# Shaping an antibody interface against the RNA chaperone Hfq

Target, bacterial Hfq: MVKTKINIQDQYLNNVRREKAQVSVRLVSGVDLEGSLKAFDNFCVVLKSGDTYHLLYKHAIESVRPFTPLKKFEAIYENF

Starting antibody Fv: VH: QVQLQESGPGLVAPSQSLSITCTVSGFSVSYKSVNWVRQPPGKGLEWLGMIFVNGDAAYNSALKSRLSISKDNSKSQVFLKMNSLHTDDTARYYCARIEQPGRAYWGQGTTLTVSS VL: DIVLTQSPASLSASVGETVTITCRASGNIDKYLAWYQQKQGKSPQLLVYYASKLEDGVPSRFSGSGSGTQYSLKINSLQPDDFGSYYCQHTYYPPWTFGGGTKLEIK

This is the structural model for those sequences.
């Protein structure tokens, strides 16, 4: 099995976006937001919740949890 | 103050369709998902489904062919529709905001009786 | 679908006793397990979430534990107000199924 360099954060967030998964985002403040991931970079995530696009700084995010399994991410993870 | 309130027909004949409305206040269904749960008399809780903020829904696998959940964000309403009713569908129907992990808010429920 | 097997189905206990209710999941739910109390004729009320975190306003005599597929709710020093039904629910991936319930009767 050939190991590839995997940025787990990028893989996870890309699969959340690509699969159009609905997610729950827990902020370190204790606030929970629900929506879909629209974009991200090294520092930020854009979450659409209702008609509002939230710019969230990654340092304020405790976790991102999809409501459904990320099929492609799980397939990559299982190849390890 | 988060509140959810169910309203429905009360009594429906077998083979007909059910429509129950959940009216919410203190939050927006544009930002939070809503769940439907039922409880037959003297029995346990049964999860029916949920509607996500984008309008997609997930359903109880056994009831999926008969269920439809939709919403109207501007009216703060979530709708449960169930087709081809049986007497076994007699139950108290709840809408609830269930977060993961965390808080849960339930309506008082509305009773549906399916009887000829 | 994850099936939650809750036991016991019914339980009789005296005020002041300690009781434990268990909830076994058919697959890993990663601590996404909630416990509810339901009084006759009332809506369910959240007691515990994320397996072990107490909801605000819930007395500390309630505690939850577990991981993976095995979870428990413990009620220390049972009070008259604690009788009713108890349900576990997972909030892992939908369907968000409930356990079959435990009816707690106080002698």
């Amino acid at each position: 099995m050939v190991k590839t360099k995997i940025n787990i954060q990028d893989q996870y967030l890309n699969n959340v976006r690509r699969e159009k998964a609905q997610v729950s985002v827990r902020l370190v403040s204790g606030v929970d937001l629900e929506g879909s991931l629209k974009a991200f970079d090294n520092f930020c995530v854009v979450l659409k919740s209702g008609d509002t696009y939230h710019l969230l700084y990654k340092h304020a995010i405790e976790s991102v949890r999809p409501f459904t399994p990320l099929k492609k991410f799980e397939a990559i993870y299982e190849n390890f | 103050q988060v509140q959810l309130q169910e309203s429905g027909p009360g009594l429906v004949a077998p083979s007909q369709s059910l429509s129950i409305t959940c009216t919410v206040s203190g939050f927006s269904v544009s930002y939070k998902s809503v769940n439907w749960v039922r409880q037959p008399p003297g029995k346990g809780l049964e999860w029916l489904g949920m509607i996500f903020v984008n309008g997609d829904a997930a359903y109880n696998s056994a009831l999926k062919s008969r269920l439809s959940i939709s919403k109207d964000n501007s009216k703060s309403q979530v709708f449960l529709k169930m087709n081809s009713l049986h007497t076994d569908d007699t139950a108290r129907y709840y809408c609830a905001r269930i977060e993961q992990p965390g808080r849960a808010y339930w309506g008082q429920g509305t009773t549906l009786t399916v009887s000829s | 679908d994850i099936v939650l097997t809750q036991s016991p189905a019914s339980l009789s206990a005296s005020v002041g006793e300690t009781v434990t209710i268990t909830c076994r999941a058919s697959g890993n739910i990663d601590k996404y397990l909630a416990w509810y109390q339901q009084k006759q004729g009332k809506s369910p009320q959240l007691l515990v979430y994320y397996a072990s975190k107490l909801e605000d306003g819930v007395p500390s005599r309630f505690s939850g534990s577990g991981s993976g597929t095995q979870y428990s709710l413990k009620i220390n020093s049972l009070q008259p107000d604690d009788f009713g039904s108890y349900y576990c629910q997972h909030t892992y991936y939908p369907p968000w199924t409930f356990g079959g319930g435990t009816k707690l009767e106080i002698k």

The site lay on the strands and loops of Hfq. The antibody's heavy chain met target Gln22, Ser24, Asp32, Glu34, Ser49, Gly50 and Thr52, both chains met Arg65 and Phe67, and the light chain continued to Thr68 and Pro69. Numbering runs sequentially along each chain, and residues without a heavy-chain or light-chain label belong to Hfq.

Every structure and outcome here was computed, and nothing was measured. Each trial was compared with the baseline, the best design up to that point.

## Trial 1

Heavy-chain p.Gln100Arg + light-chain p.Tyr92Asp was predicted to be helpful. In CDR-H3, glutamine had hydrogen-bonded to Ser24 and Arg65 and rested against Arg65 and Phe67. Arginine kept that packing and a bond to Ser24, and reached the backbone of Arg65 and Pro66, despite the nearby like charge.

In CDR-L3, tyrosine's backbone bond to Arg65 gave way to an aspartate salt bridge. Light-chain Asp30 formed another, while light-chain Tyr32 and Thr91 lost their bonds to that arginine. Either replacement could have supplied the gain, and both entered the baseline.

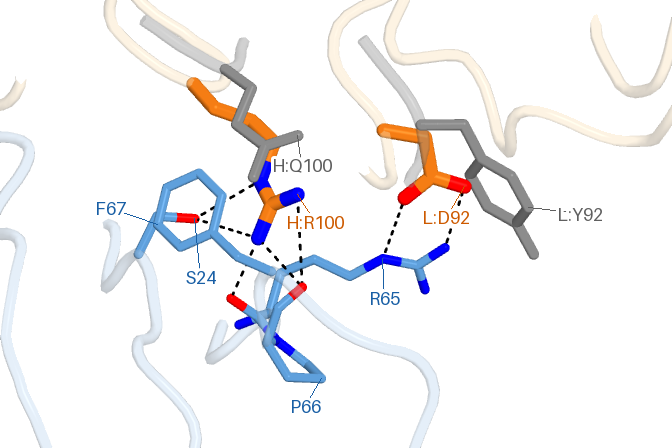
Heavy-chain p.Gln100Arg + light-chain p.Tyr92Asp beside Ser24, Arg65, Pro66 and Phe67, with old side chains gray, new ones orange and target residues blue. Throughout, dashed lines are the polar contacts of just the one model drawn; some don't hold up in repeat predictions, and the text doesn't count them.

## Trial 2

With heavy-chain p.Asn54Gln + light-chain p.Asp92Ser, predicted binding was weaker. The longer amide in CDR-H2 still lay against Gln22 and added hydrogen bonds to it and to the Lys48 backbone. Serine, however, made no lasting contact, and both light-chain salt bridges to Arg65 disappeared. The lost charge pairing may have outweighed the new bonds.

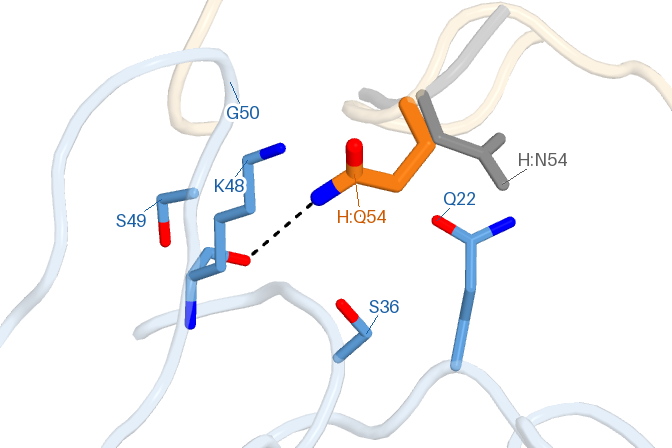
Heavy-chain p.Asn54Gln near target Gln22 and Lys48.

## Trial 3

Heavy-chain p.Arg100Trp scored far below the baseline. Arginine had bonded to Ser24 and the backbone of Arg65 and Pro66, whereas with tryptophan the complex could not be modelled confidently. A broad, rigid ring probably fitted poorly where a flexible polar chain had lain.

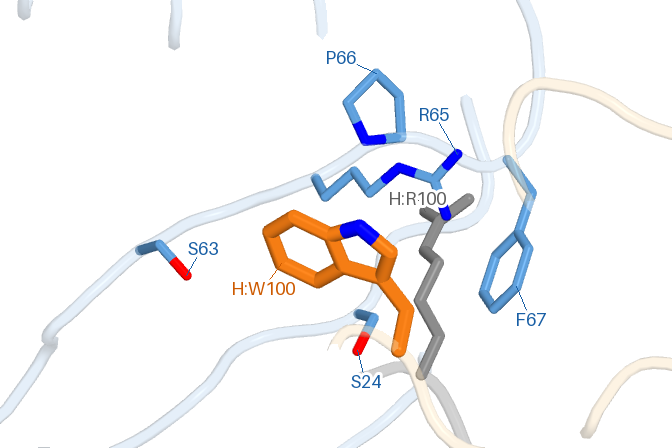
Heavy-chain p.Arg100Trp among target Ser24, Arg65, Pro66 and Phe67.

## Trial 4

Light-chain p.Tyr32Trp was predicted to be very damaging. Both rings lay against Arg65 from CDR-L1, but with tryptophan, light-chain Asp30 lost its salt bridge. Heavy-chain Lys32 and Pro101 meanwhile gained polar contacts with Asp32 and Arg26. The larger ring may have crowded the surroundings of Arg65, although the contacts did not explain so large a decline.

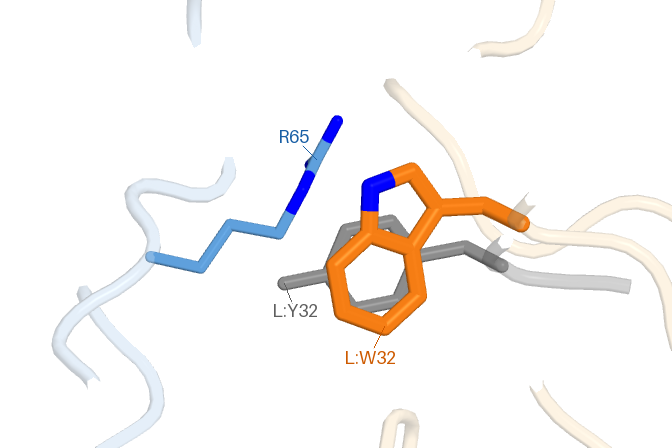
Light-chain p.Tyr32Trp beside target Arg65.

## Trial 5

Heavy-chain p.Ser30Lys + p.Asn54Gly was expected to hurt badly. Lysine in CDR-H1 preserved serine's backbone bond with Gly50 and added packing and a salt bridge with Asp51. Glycine gave up nearly all of asparagine's contact with Gln22 and may also have loosened CDR-H2. An attractive new charge pair was thus no guarantee of a better design.

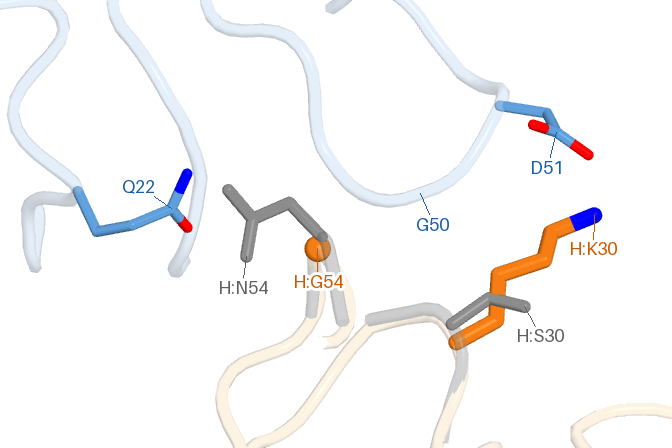
Heavy-chain p.Ser30Lys + p.Asn54Gly with target Gln22, Gly50 and Asp51.

## Trial 6

Heavy-chain p.Ser30Tyr + light-chain p.Tyr32Trp was predicted to be strongly harmful. The original residues had bonded to the Gly50 backbone and leaned on Arg65, respectively, but the variant had no reliable placement on Hfq. Because the tryptophan had already done badly alone, little could be concluded about the tyrosine.

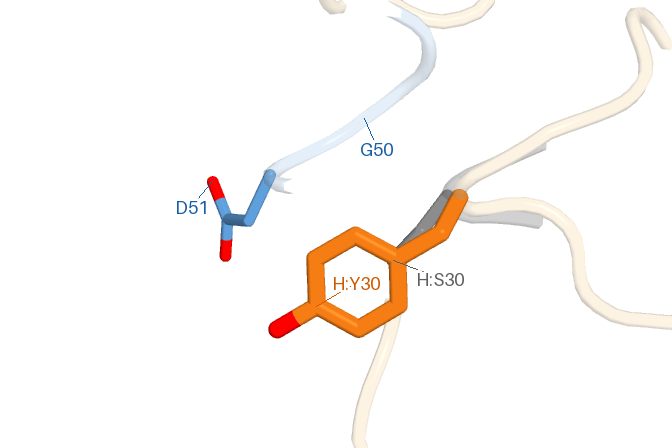
Heavy-chain p.Ser30Tyr near target Gly50 and Asp51.

## Trial 7

Heavy-chain p.Gly102Gln + light-chain p.Asp92Arg scored below the baseline. Glycine in CDR-H3 had only grazed Arg26 and Asp32, and glutamine hydrogen-bonded to both. The charge reversal in CDR-L3, however, left arginine just brushing Pro66 and Phe67, and both salt bridges to Arg65 vanished. As in trial 2, new hydrogen bonds apparently failed to make up for the missing acid.

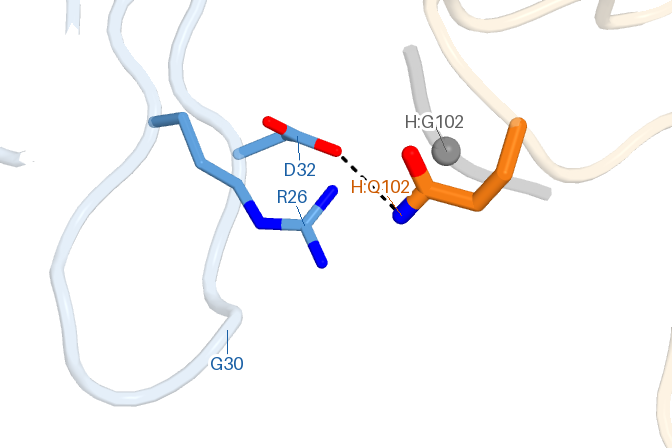
Heavy-chain p.Gly102Gln with target Arg26, Gly30 and Asp32.

## Trial 8

Predicted binding was much weaker with heavy-chain p.Phe52Tyr + p.Gly102Asn. Tyrosine in CDR-H2 packed against Gln22 and Phe67 as phenylalanine had, and asparagine, like glycine, hardly reached Arg26 or Asp32. Heavy-chain Met50 even regained a contact with Phe67. These contacts left the decline unexplained, and neither replacement could be singled out.

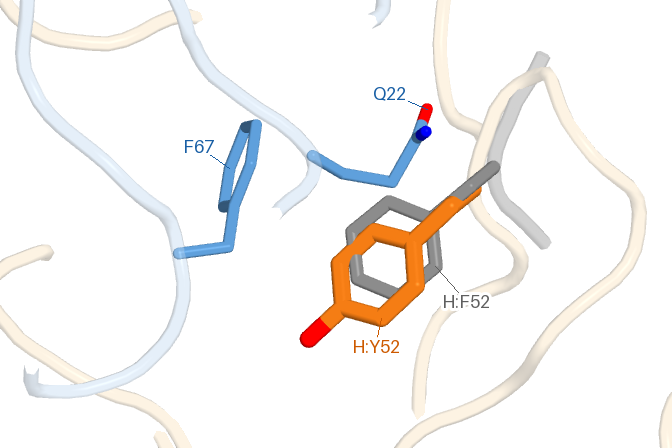
Heavy-chain p.Phe52Tyr beside target Gln22 and Phe67.

## Trial 9

Heavy-chain p.Met50Leu + p.Glu99Val was predicted to be highly damaging. Valine in CDR-H3 exchanged an unfavorable charge near Asp32 for packing, and heavy-chain Arg97 gained a salt bridge with Glu34. Leucine in CDR-H2 lost methionine's faint contact with Phe67. The contacts looked mostly favorable, so the cost may have lain in how these branched side chains supported the loops.

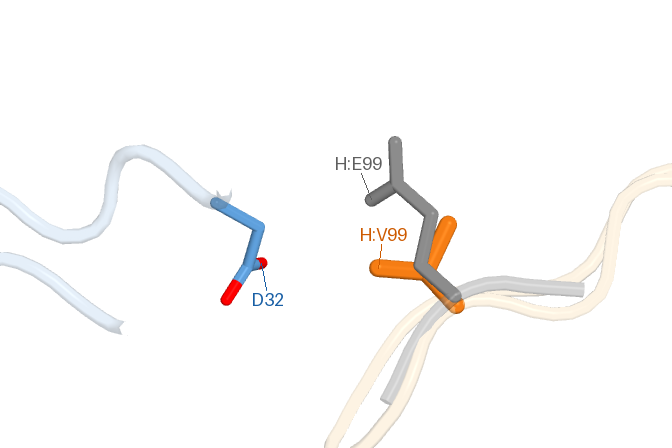
Heavy-chain p.Glu99Val beside target Asp32.

## Trial 10

Light-chain p.Asp92Ala was expected to hurt. Aspartate's salt bridge with Arg65 dwindled to a marginal touch, with small rearrangements at heavy-chain Tyr31 and Pro101. This single replacement isolated the position and supported the inference from trials 2 and 7 that a negative charge suited this spot.

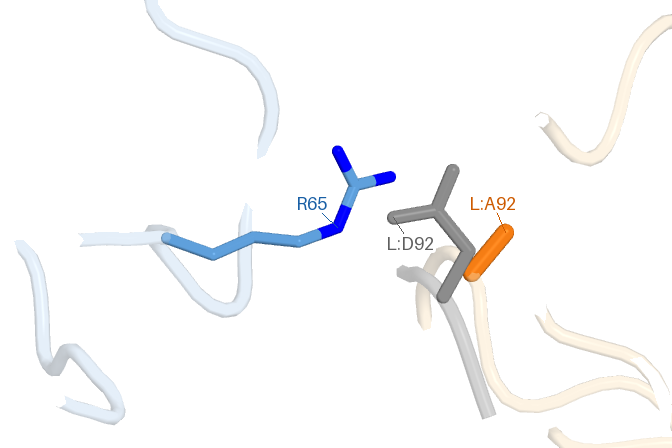
Light-chain p.Asp92Ala beside target Arg65.

## Trial 11

Heavy-chain p.Arg100His + p.Gly102Phe scored far below the baseline. Arginine's bonding network around Ser24 and Arg65 and glycine's slight contact with Arg26 and Asp32 gave way to an uncertain model. A ring at heavy-chain position 100 again looked unsuitable, although the phenylalanine could have contributed.

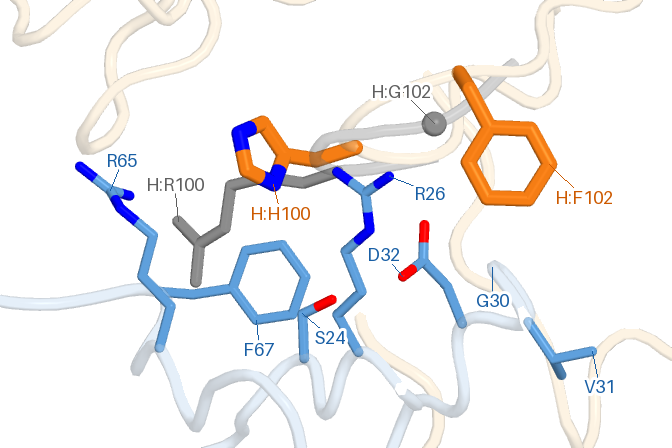
Heavy-chain p.Arg100His + p.Gly102Phe near target Ser24, Arg26, Asp32, Arg65 and Phe67.

## Trial 12

Light-chain p.Pro94Leu was predicted to be advantageous. Proline in CDR-L3 had packed against Phe67, and leucine did so too while adding a backbone-to-backbone hydrogen bond with it. Proline lacks an amide hydrogen and restricts the main chain, so leucine plausibly allowed this pairing without sacrificing hydrophobic contact. The replacement joined the baseline.

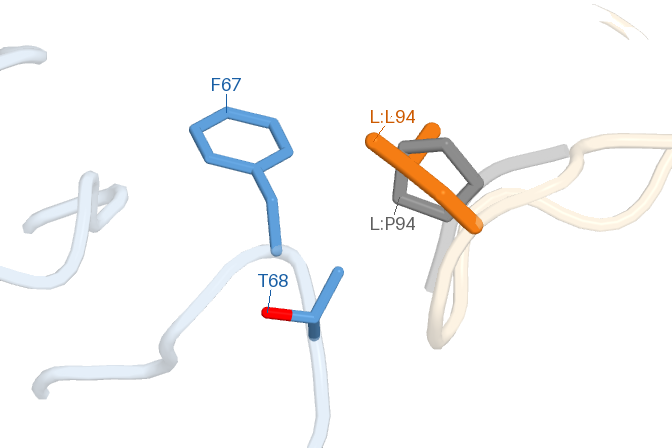
Light-chain p.Pro94Leu beside target Phe67 and Thr68.

## Trial 13

Heavy-chain p.Ser30Lys, this time alone, was predicted to be harmless, but offered no gain and was not kept. The backbone bond with Gly50 survived, and heavy-chain Lys32 gained a salt bridge with Asp32, while the bridge to Asp51 did not recur. This cast suspicion on the glycine in trial 5, although the baseline had since changed.

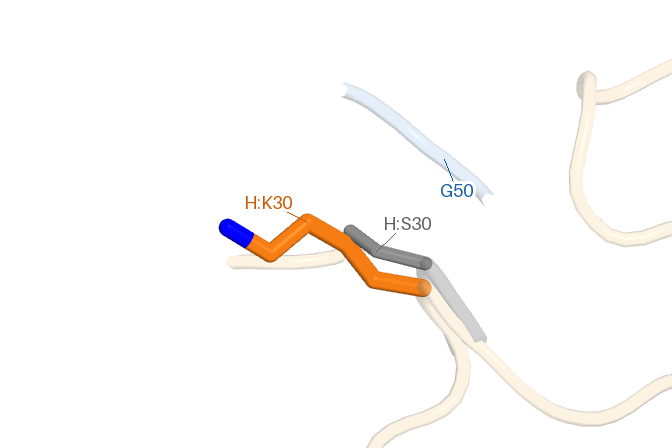
Heavy-chain p.Ser30Lys beside target Gly50.

## Trial 14

Heavy-chain p.Arg100Ser + p.Gly102Gln scored about level with the baseline, which stayed in place. Serine reduced arginine's network to a hydrogen bond with Arg65, and glutamine only skimmed Arg26. Light-chain Tyr32 bonded to Arg65 as light-chain Asp30 let go. Arginine was therefore dispensable in this combination, suggesting that the earlier rings had suffered from their shape more than from lost bonds.

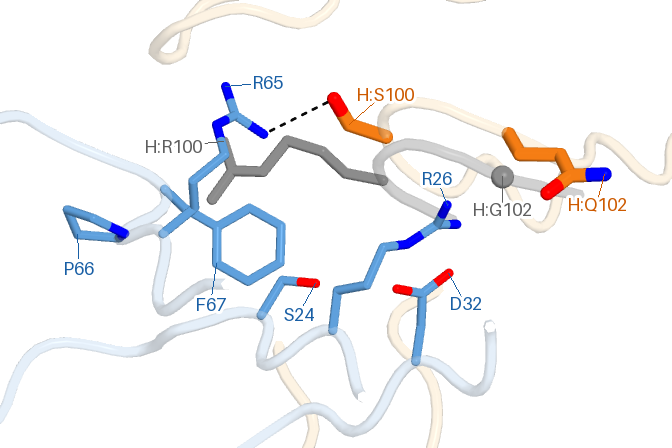
Heavy-chain p.Arg100Ser + p.Gly102Gln with target Ser24, Arg26, Asp32, Arg65 and Phe67.

## Trial 15

Heavy-chain p.Tyr31His + light-chain p.Tyr93Leu was predicted to be tolerated, without displacing the baseline. Histidine in CDR-H1 kept tyrosine's hydrogen bond to Thr52 and its packing against Ser49, though not against Thr52. Leucine in CDR-L3 still covered Thr68 and Pro69 but lost Pro66. Each smaller residue apparently preserved the main role of its predecessor.

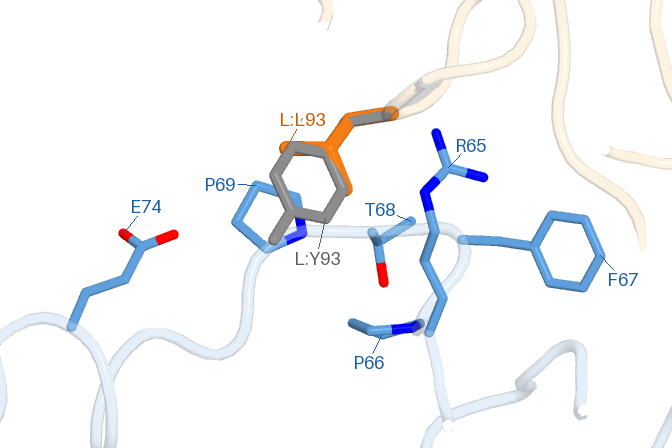
Light-chain p.Tyr93Leu near target Pro66, Thr68 and Pro69.

## Trial 16

Heavy-chain p.Gly102His + light-chain p.Tyr32Asp left predicted binding essentially unchanged, and neither was adopted. Histidine traded glycine's glancing contacts with Arg26 and Asp32 for an equally faint one with Gly30. Aspartate replaced ring packing against Arg65 with a salt bridge, but light-chain Asp30 lost its own. One acid may simply have taken over from another.

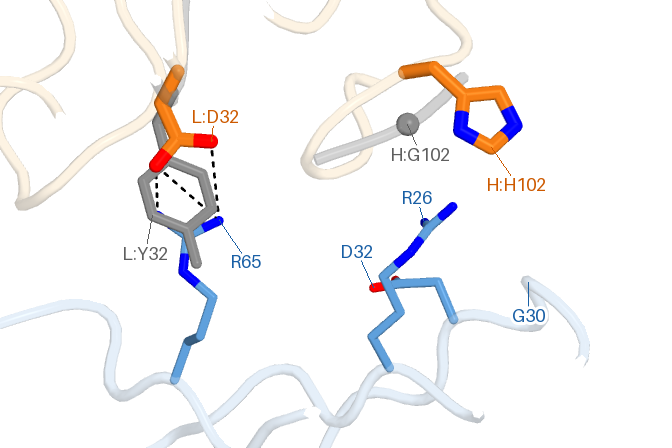
Light-chain p.Tyr32Asp + heavy-chain p.Gly102His with target Arg26, Gly30, Asp32 and Arg65.

## Trial 17

Heavy-chain p.Pro101Asn + light-chain p.Trp96Tyr was expected to help. Proline in CDR-H3 had rested against Arg26, and tryptophan in CDR-L3 against Phe67, yet their successors made only marginal contacts. The gains appeared nearby: heavy-chain Arg100 packed against Ser24, and both it and light-chain Thr91 formed backbone hydrogen bonds to Arg65, while light-chain Asp30 lost its salt bridge.

A freer loop or a smaller ring may have let these neighbors settle closer. Both replacements were carried forward, with their separate effects unknown.

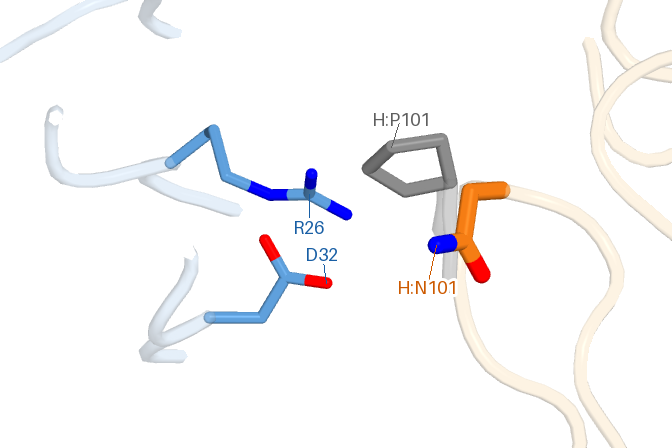
Heavy-chain p.Pro101Asn near target Arg26 and Asp32.

## Trial 18

Light-chain p.Tyr32Phe scored about the same as the baseline, so tyrosine stayed. Phenylalanine kept the packing against Arg65 but lacked the hydroxyl for the hydrogen bond that tyrosine made in this baseline. That bond evidently contributed little.

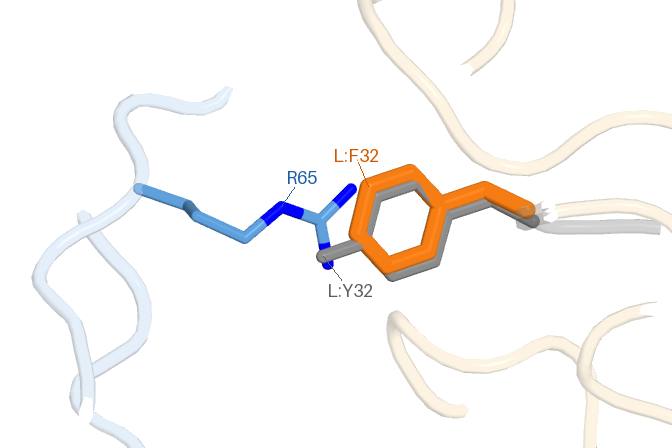
Light-chain p.Tyr32Phe beside target Arg65.

## The final design and what Hfq favored

The best design came from trial 17 and combined heavy-chain p.Gln100Arg + p.Pro101Asn with light-chain p.Tyr92Asp + p.Pro94Leu + p.Trp96Tyr. It scored far above the starting antibody, with a confidently modelled interface.

Final Fv: VH: QVQLQESGPGLVAPSQSLSITCTVSGFSVSYKSVNWVRQPPGKGLEWLGMIFVNGDAAYNSALKSRLSISKDNSKSQVFLKMNSLHTDDTARYYCARIERNGRAYWGQGTTLTVSS VL: DIVLTQSPASLSASVGETVTITCRASGNIDKYLAWYQQKQGKSPQLLVYYASKLEDGVPSRFSGSGSGTQYSLKINSLQPDDFGSYYCQHTDYLPYTFGGGTKLEIK

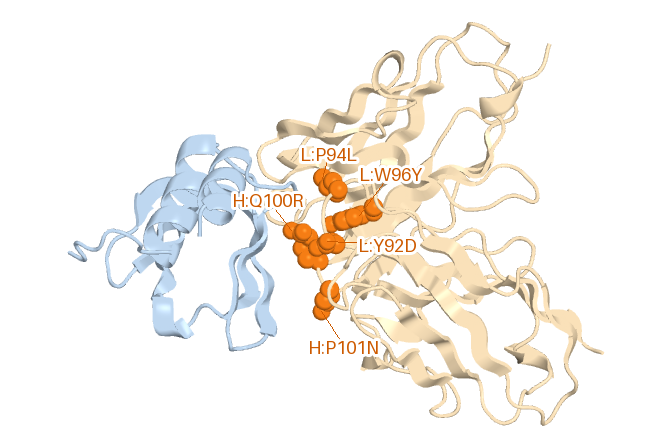
The whole final complex, with Hfq pale blue, the antibody pale orange and side chains that differ from the start as orange spheres.

The predictions favored an interface centered on target Arg65 and Phe67. Heavy-chain position 100 suited a polar residue without a ring, with arginine making the widest network. Light-chain position 92 favored aspartate, although its salt bridge was not among the final model's contacts. Light-chain position 32 accepted tyrosine or phenylalanine against Arg65, or aspartate in one combination.

Around Phe67, the predictions favored hydrophobic packing and backbone pairing, both supplied by light-chain Leu94, with heavy-chain Met50 and Phe52 alongside and light-chain Tyr93 covering Pro66, Thr68 and Pro69. Heavy-chain residues 30 to 33 held the other side through hydrogen bonds to Gly50, Thr52, Asp32 and Glu34, with some latitude at positions 30 and 31.

The predictions argued against tryptophan at heavy-chain 100 or light-chain 32, and against removing the acid at light-chain 92. Changes at heavy-chain 50, 52, 54 and 99 also fared poorly, though only in pairs. Extra contacts around Asp32, Asp51 or Gln22 never sufficed, and every predicted gain came with new backbone hydrogen bonds along the stretch from Arg65 to Phe67.